Nanobody mutants against an Acinetobacter DUF1311 protein

The target is a DUF1311 domain-containing protein from Acinetobacter. Its site is a mostly helical surface of charged, polar and hydrophobic side chains.

Target sequence: MKKLMVTSSLLILGLQAAYADSKVSNQYTICMNKAGNTATMVQCLSNETARQDARLNKAYNGLISKQSKTRKQELQTAQRLWIKYRDANCKFYLDPNGGTIAQVKSANCVMNETLKRANELENLASL

Starting nanobody: QGQLVESGGGLVQPGGSLRLSCADAGDTDGSGYRAWYRQAPGKERELVARILSDVLATYADFVKGRFTISRDNAKSTLYLQMNSLKPEDTAMYYCARSDLGGGEEAYWGQGTRVTVSA

Here is the predicted structure of the unmutated complex.
Amino acid sequence: MKKLMVTSSLLILGLQAAYADSKVSNQYTICMNKAGNTATMVQCLSNETARQDARLNKAYNGLISKQSKTRKQELQTAQRLWIKYRDANCKFYLDPNGGTIAQVKSANCVMNETLKRANELENLASL
Amino acid sequence: QGQLVESGGGLVQPGGSLRLSCADAGDTDGSGYRAWYRQAPGKERELVARILSDVLATYADFVKGRFTISRDNAKSTLYLQMNSLKPEDTAMYYCARSDLGGGEEAYWGQGTRVTVSA
């Protein structure tokens, strides 16, 4: 039985995209559809991470501007810990023996974590 | 004065190369963004390159493959390799590190001047 061997990229994107597709940009989708190798895939992910980071920063700045001093400190603490978590977690995906696909996996981890945090901060700001 | 110290700027002819360094003695865990910005006389400061997690580099459109950002976390040092320099690259170059919210730059250097004379 052919097990959905469309490609590892498509399967990975399918699993991650179920969550990420609600908020990934059209530019990212177009970039990945044209990507022909791991280096171009990493560039697509790098560019989308920058877009999701801008989204996250806007939500964070909006949320923190409405908080009391104590609540600002709590949010800042949480954000610093989240940054450290994301970077450490996604670095684990960068298998030194995994070739260039390991770079794609690590970059995808960073993009998805940043997107999820942006979503969370936007939801908190709407409360 | 700040925790970031840029070096490696100077005078260079068009087509030349420079390597900028940014020592960040206050950076102990390597997390977050590191970036190079530049400011030409009479212009607003603009992003040149940004790196996250040692693998995610993003460049301004004007870079067009001429510059490479990199990090050495063991030395807490950020680099910008600048090749094929043009007169329009003349600016003060600043490094930055963000400790807060993915893009908030909390620490800035004093800058290093790059002059590309025609």
């Amino acid at each position: 039985m052919k097990k959905l061997m469309v490609t590892s990229s498509l399967l990975i994107l399918g699993l991650q995209a179920a969550y990420a597709d609600s908020k990934v940009s059209n530019q990212y989708t177009i970039c990945m559809n044209k990507a022909g190798n791991t280096a171009t895939m990493v560039q697509c992910l790098s560019n989308e991470t920058a877009r999701q980071d801008a989204r996250l920063n806007k939500a964070y700045n909006g949320l923190i501007s409405k908080q009391s001093k104590t609540r600002k400190q709590e949010l800042q603490t949480a954000q610093r810990l989240w940054i450290k978590y994301r970077d450490a977690n996604c670095k684990f995906y960068l298998d030194p023996n995994g070739g260039t696909i390991a770079q794609v996996k690590s970059a995808n981890c960073v993009m998805n974590e940043t997107l999820k945090r942006a979503n969370e901060l936007e939801n908190l700001a709407s409360l | 004065q700040g925790q970031l110290v840029e070096s490696g700027g100077g005078l260079v002819q068009p087509g030349g190369s420079l390597r900028l360094s940014c020592a960040d003695a206050g950076d102990t865990d390597g997390s977050g963004y590191r970036a190079w910005y530049r400011q030409a006389p009479g212009k607003e400061r603009e992003l040149v390159a940004r790196i996250l997690s040692d693998v995610l580099a993003t460049y301004a459109d004007f870079v067009k493959g001429r510059f490479t950002i990199s990090r050495d976390n063991a030395k807490s040092t950020l680099y910008l390799q600048m090749n094929s320099l043009k007169p329009e690259d003349t600016a003060m170059y600043y490094c930055a590190r963000s400790d807060l919210g993915g893009g908030e730059e909390a620490y800035w250097g004093q800058g290093t001047r790059v002059t590309v004379s025609a």

Residues are numbered sequentially along each chain, not by an antibody scheme. Every structure, gain, loss and unchanged result here is computed rather than measured. All mutations are in the binder, and each mutant is compared with the reference, the best design so far.

1. What does lysine in place of Ser31 do, where the CDR1 serine rests against target Lys84 and Asp87? Prediction: A loss, so serine stays. The mutant cannot be placed reliably on the target, but repulsion from Lys84 is a plausible cause.

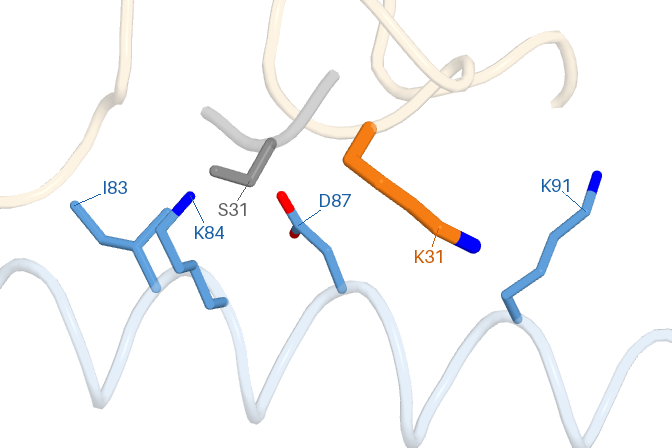
Lysine (orange, new) in place of Ser31 (gray, old), with target Ile83, Lys84, Asp87 and Lys91 (blue). Throughout, dashed lines are the polar contacts of just the one model drawn; the description keeps to bonds found in a majority of the models.

2. How does glutamine fare in place of Gly102, a CDR3 residue that grazes target Asn57? Prediction: Essentially no change, and the reference stands. Glutamine meets target Asp53 while binder Arg50 loses its salt bridge to that residue, so the effects may cancel.

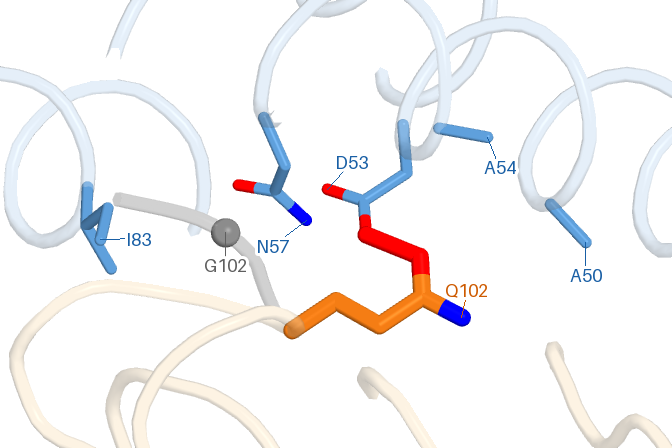
Glutamine in place of Gly102, with target Asp53 and Asn57.

3. What follows from arginine in place of Leu56, which lies in CDR2 against target Ser46, Ala107 and Val110? Prediction: A large loss, and leucine is kept. No dependable model of the complex emerges; this largely nonpolar patch probably accommodates a long, charged side chain poorly.

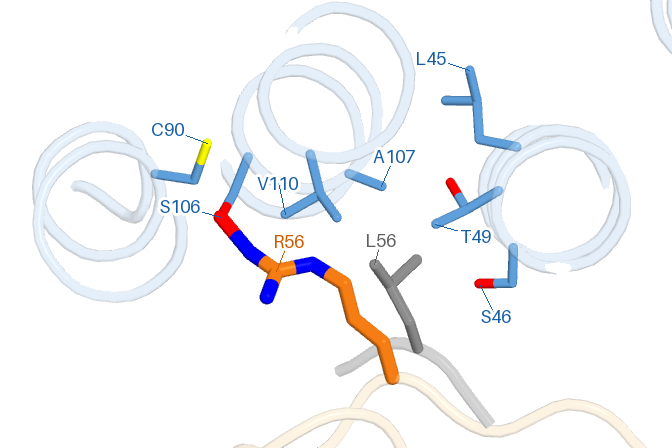
Arginine in place of Leu56, with target Ser46, Ala107 and Val110.

4. What about arginine in place of Gly32 together with valine in place of Leu52? The CDR1 glycine's backbone hydrogen-bonds to target Asp87, and the CDR2 leucine contacts target Arg86 and Val110. Prediction: The pair comes out behind and is dropped. With no reliable placement, contacts cannot show which mutation is responsible.

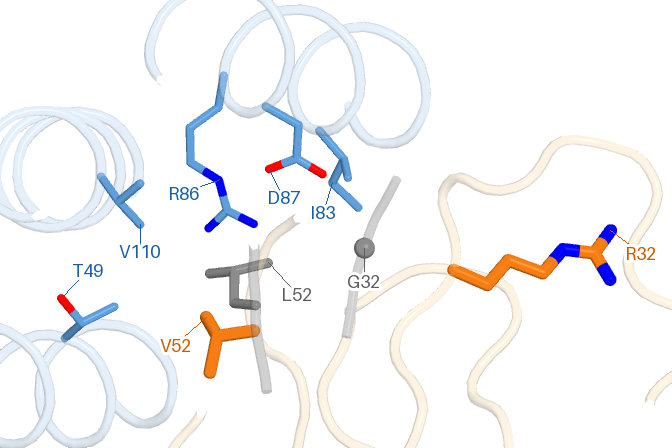
Arginine and valine in place of Gly32 and Leu52, with target Arg86, Asp87 and Val110.

5. What happens with leucine in place of Ala57, a CDR2 residue in faint contact with target Gln43 and Ser46? Prediction: The mutant draws level and is not adopted. Its backbone hydrogen-bonds to Ser46, perhaps offset as binder Arg50 loses its salt bridge and binder Leu52 parts from target Val110.

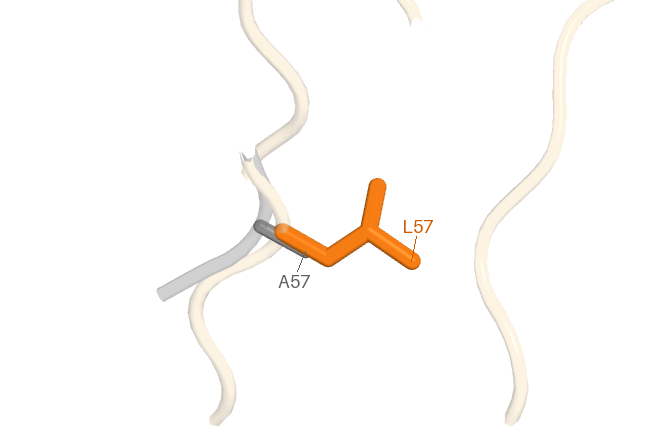
Leucine in place of Ala57, with no target residue near enough to draw.

6. How does aspartate do in place of Gly102, the glycine just within reach of target Asn57? Prediction: Computed affinity holds steady, and glycine remains. Aspartate only brushes target Tyr60, and binder Leu100 loses touch with target Gln76. Both substitutions at 102 suggest a tolerant, peripheral position.

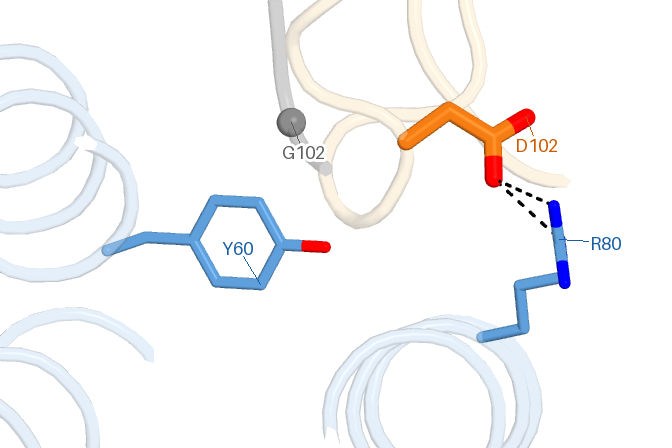
Aspartate in place of Gly102, the old binder overlaid on the new pose, with target Tyr60 and Arg80.

7. What if arginine in place of Gly32 comes with isoleucine in place of Leu52? The glycine bonds to target Asp87, and the leucine lies against target Arg86 and Val110. Prediction: A tie, leaving the reference unchanged. Arginine sits near the like-charged target Arg80, while isoleucine contacts target Thr49 and Ala50 and makes a backbone hydrogen bond to Arg86. Only position 52 differs from mutant 4, so isoleucine seems to suit it better than valine, possibly through longer reach.

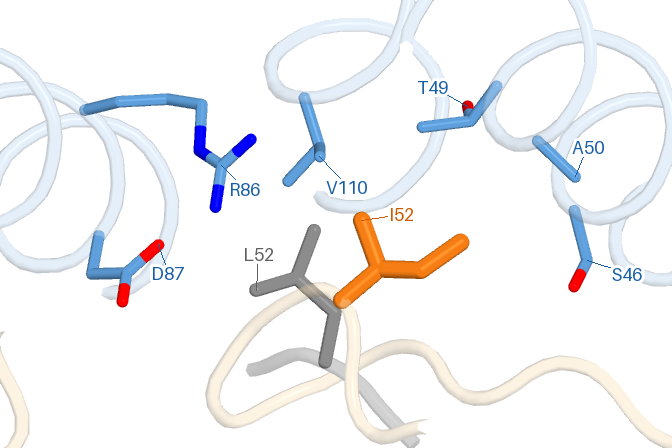
Isoleucine in place of Leu52, with target Thr49, Ala50 and Arg86.

8. What does tyrosine in place of Leu52 do on its own, at that same contact with target Arg86 and Val110? Prediction: A large gain, making this mutant the reference. Tyrosine lies against target Thr49, Ala50 and Asp53, and its backbone hydrogen-bonds to Arg86. Binder Tyr33 also bonds to Arg86, and the backbone of binder Leu100 to target Gln79. The broad ring probably covers this helical face more fully, outweighing the loss of binder Arg50's salt bridge.

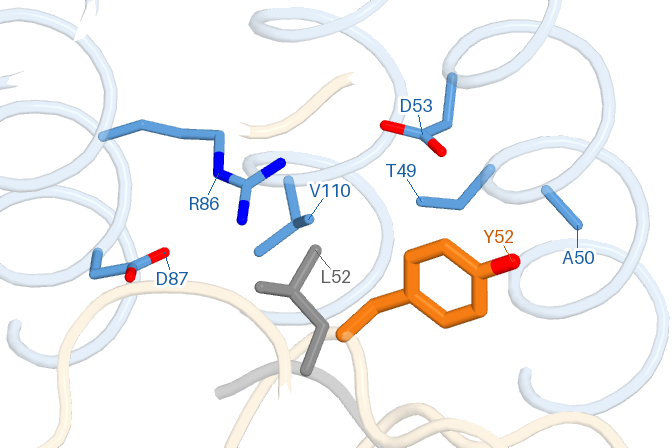
Tyrosine in place of Leu52, with target Thr49, Ala50, Asp53 and Arg86.

9. How does CDR3 respond to proline in place of Leu100 and leucine in place of Gly103? Leu100 touches target Gln76, Gln79 and Arg80, with a backbone hydrogen bond to Gln79; the glycine's backbone bonds to target Asp53. Prediction: Modelled affinity falls sharply, and neither mutation is kept. Proline contacts target Gln79, Arg80 and Ile83, and the new leucine meets target Asn57. Both backbone bonds disappear, as does the one from binder Gly32 to target Asp87. Proline lacks an amide hydrogen and leucine is less flexible in its backbone than glycine, so either could upset the loop.

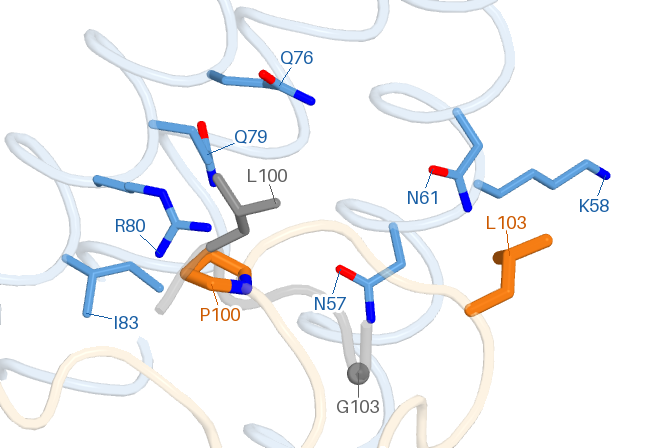
Proline and leucine in place of Leu100 and Gly103, with target Asn57, Gln79, Arg80 and Ile83.

10. What comes of isoleucine in place of both Tyr52 and Val55 in CDR2? The tyrosine covers target Thr49, Ala50 and Asp53 and bonds to Arg86; the valine contacts target Leu94, Gln103 and Ala107. Prediction: The pair comes out ahead and becomes the reference. Ile52 makes only glancing contacts, whereas Ile55 settles against target Cys90, Lys91, Ser106 and Val110. A better fit at 55 may compensate for the missing ring, though this mutant cannot separate the two effects.

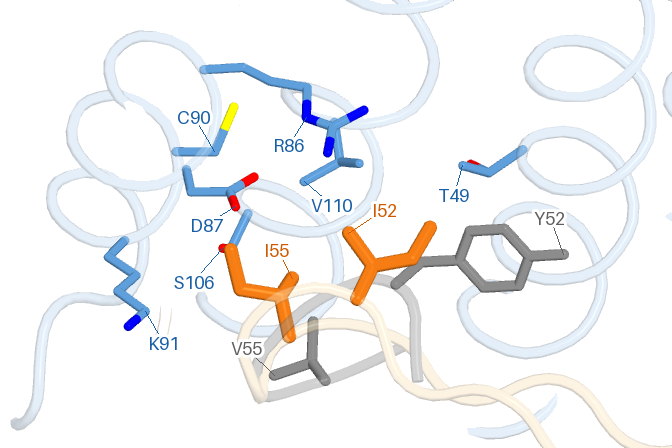
Isoleucines in place of Tyr52 and Val55, with target Thr49, Cys90, Lys91, Ser106 and Val110.

11. What is the effect of methionine in place of Asp54, a CDR2 residue that skims target Lys91? Prediction: A gain, carried into the reference. Methionine only brushes target Lys91 and Leu94, so its own contacts explain little. The benefit may be indirect, as binder Ile52 now rests on target Thr49 and binder Ile55 on Leu94.

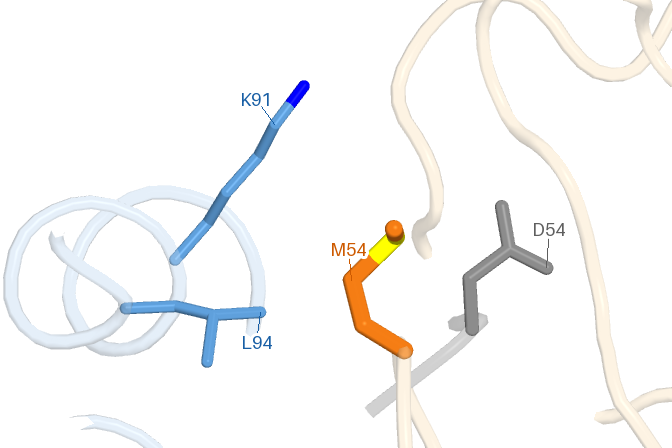
Methionine in place of Asp54, with target Lys91 and Leu94.

12. What about alanine in place of Gly30 and aspartate in place of Glu104? The CDR1 glycine grazes target Asp87, and the CDR3 glutamate has no lasting target partner. Prediction: Together they are expected to impair binding, and both are set aside. Alanine makes no consistent contact, and aspartate lightly touches target Tyr60 and Asn61. The contacts, which even increase elsewhere, do not explain the loss.

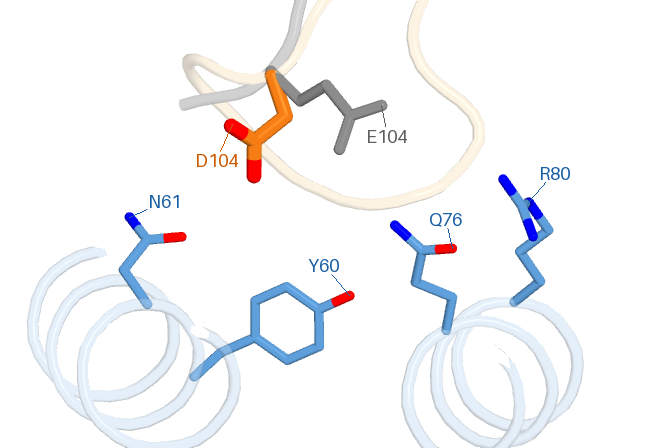
Aspartate in place of Glu104, with target Tyr60 and Asn61.

13. How does leucine fare in place of Met54, which lightly touches target Lys91 and Leu94? Prediction: Computed affinity falls, so methionine stays. Leucine presses against target Cys90 and Lys91, and binder Ile52 gains contacts. However, binder Tyr33 loses its hydrogen bond to target Arg86, and binder Ile55 leaves Leu94. The branched side chain may fit at its neighbours' expense.

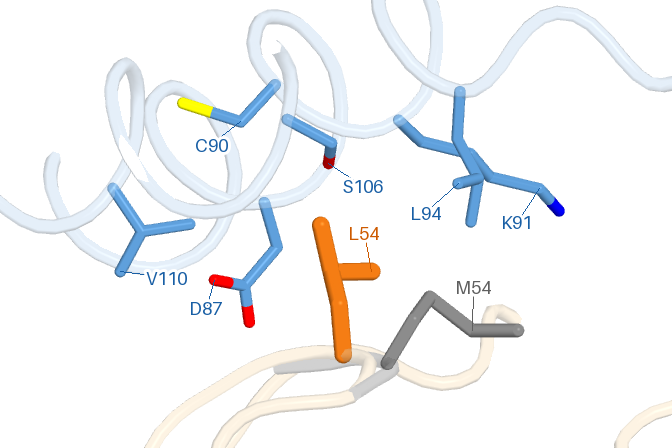
Leucine in place of Met54, with target Cys90, Lys91 and Leu94.

14. What happens with glycine in place of Ser53, a CDR2 residue that hydrogen-bonds to target Asp87 and touches target Val110? Prediction: No appreciable change, and serine is retained. Glycine keeps only slight contact with Asp87, suggesting that the serine's bond brings little net benefit, perhaps because water can replace it.

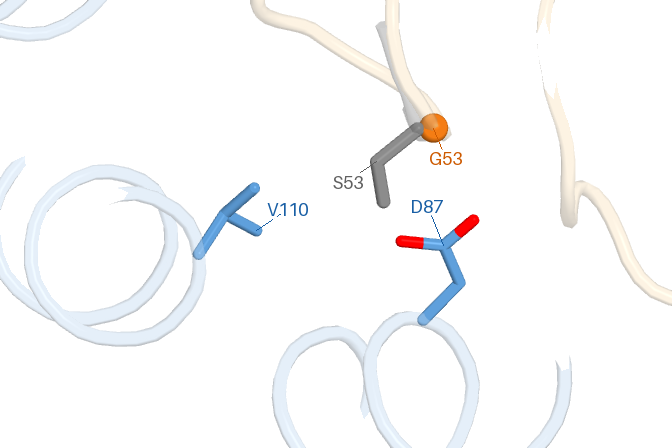
Glycine in place of Ser53, with target Asp87 and Val110.

15. What does valine in place of Ile55 do, where isoleucine now lies against target Leu94 and Gln103? Prediction: A large loss, so isoleucine remains. Valine contacts target Leu94 and Ala107, and binder Ser53 loses its bond to target Asp87. That bond looks dispensable in mutant 14, so poorer filling by the smaller side chain is the likelier cause. This also supports a contribution from Ile55 in mutant 10.

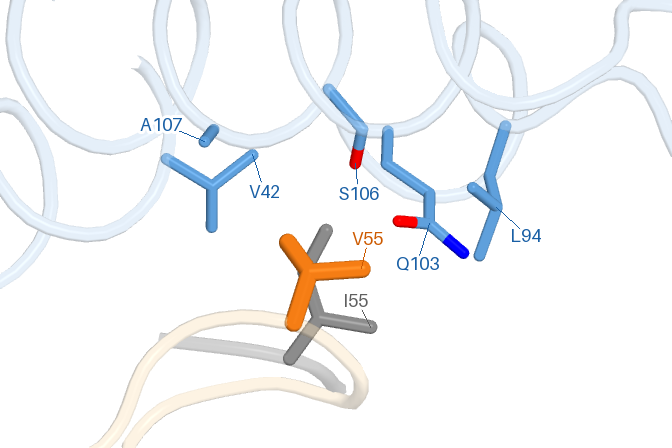
Valine in place of Ile55, with target Leu94, Gln103 and Ala107.

The best design overall is mutant 11, which differs from the start by Ile52, Met54 and Ile55 and comes out far ahead of it in the prediction.

Final sequence: QGQLVESGGGLVQPGGSLRLSCADAGDTDGSGYRAWYRQAPGKERELVARIISMILATYADFVKGRFTISRDNAKSTLYLQMNSLKPEDTAMYYCARSDLGGGEEAYWGQGTRVTVSA

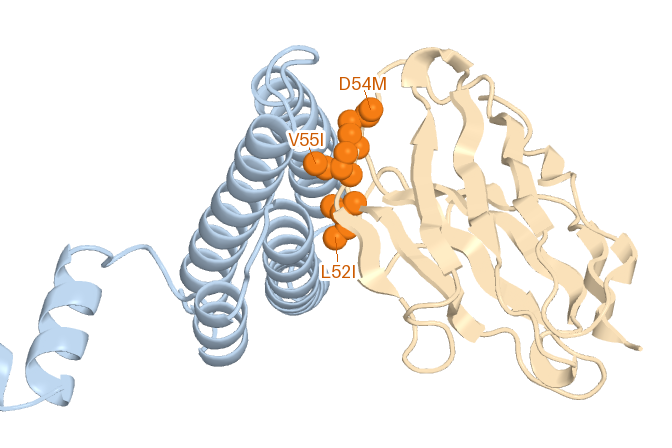
The whole final complex, with the target pale blue, the binder pale orange and side chains that differ from the start as orange spheres.

What does this target want from a binder? The predictions favor a hydrophobic CDR2, with Ile55 against target Leu94 and Gln103, and binder Leu56 against target Ser46, Thr49, Ala107 and Val110. At binder position 54 they prefer methionine to aspartate or leucine. At 52, tyrosine does much better than leucine, and isoleucine serves alongside Ile55.

In the final model, CDR1 supplies polar partners: Asp29 and Ser31 for target Lys84, the Gly32 backbone for target Asp87, and Tyr33 for target Asp53 and Arg86. In CDR3, Leu100 rests on target Gln79. Binder positions 53, 57 and 102 tolerate the substitutions tried.

The predictions argue against lysine at binder position 31, arginine at 56 and shortening Ile55 to valine. They also disfavor three pairs: Arg32 with Val52, Ala30 with Asp104, and especially Pro100 with Leu103.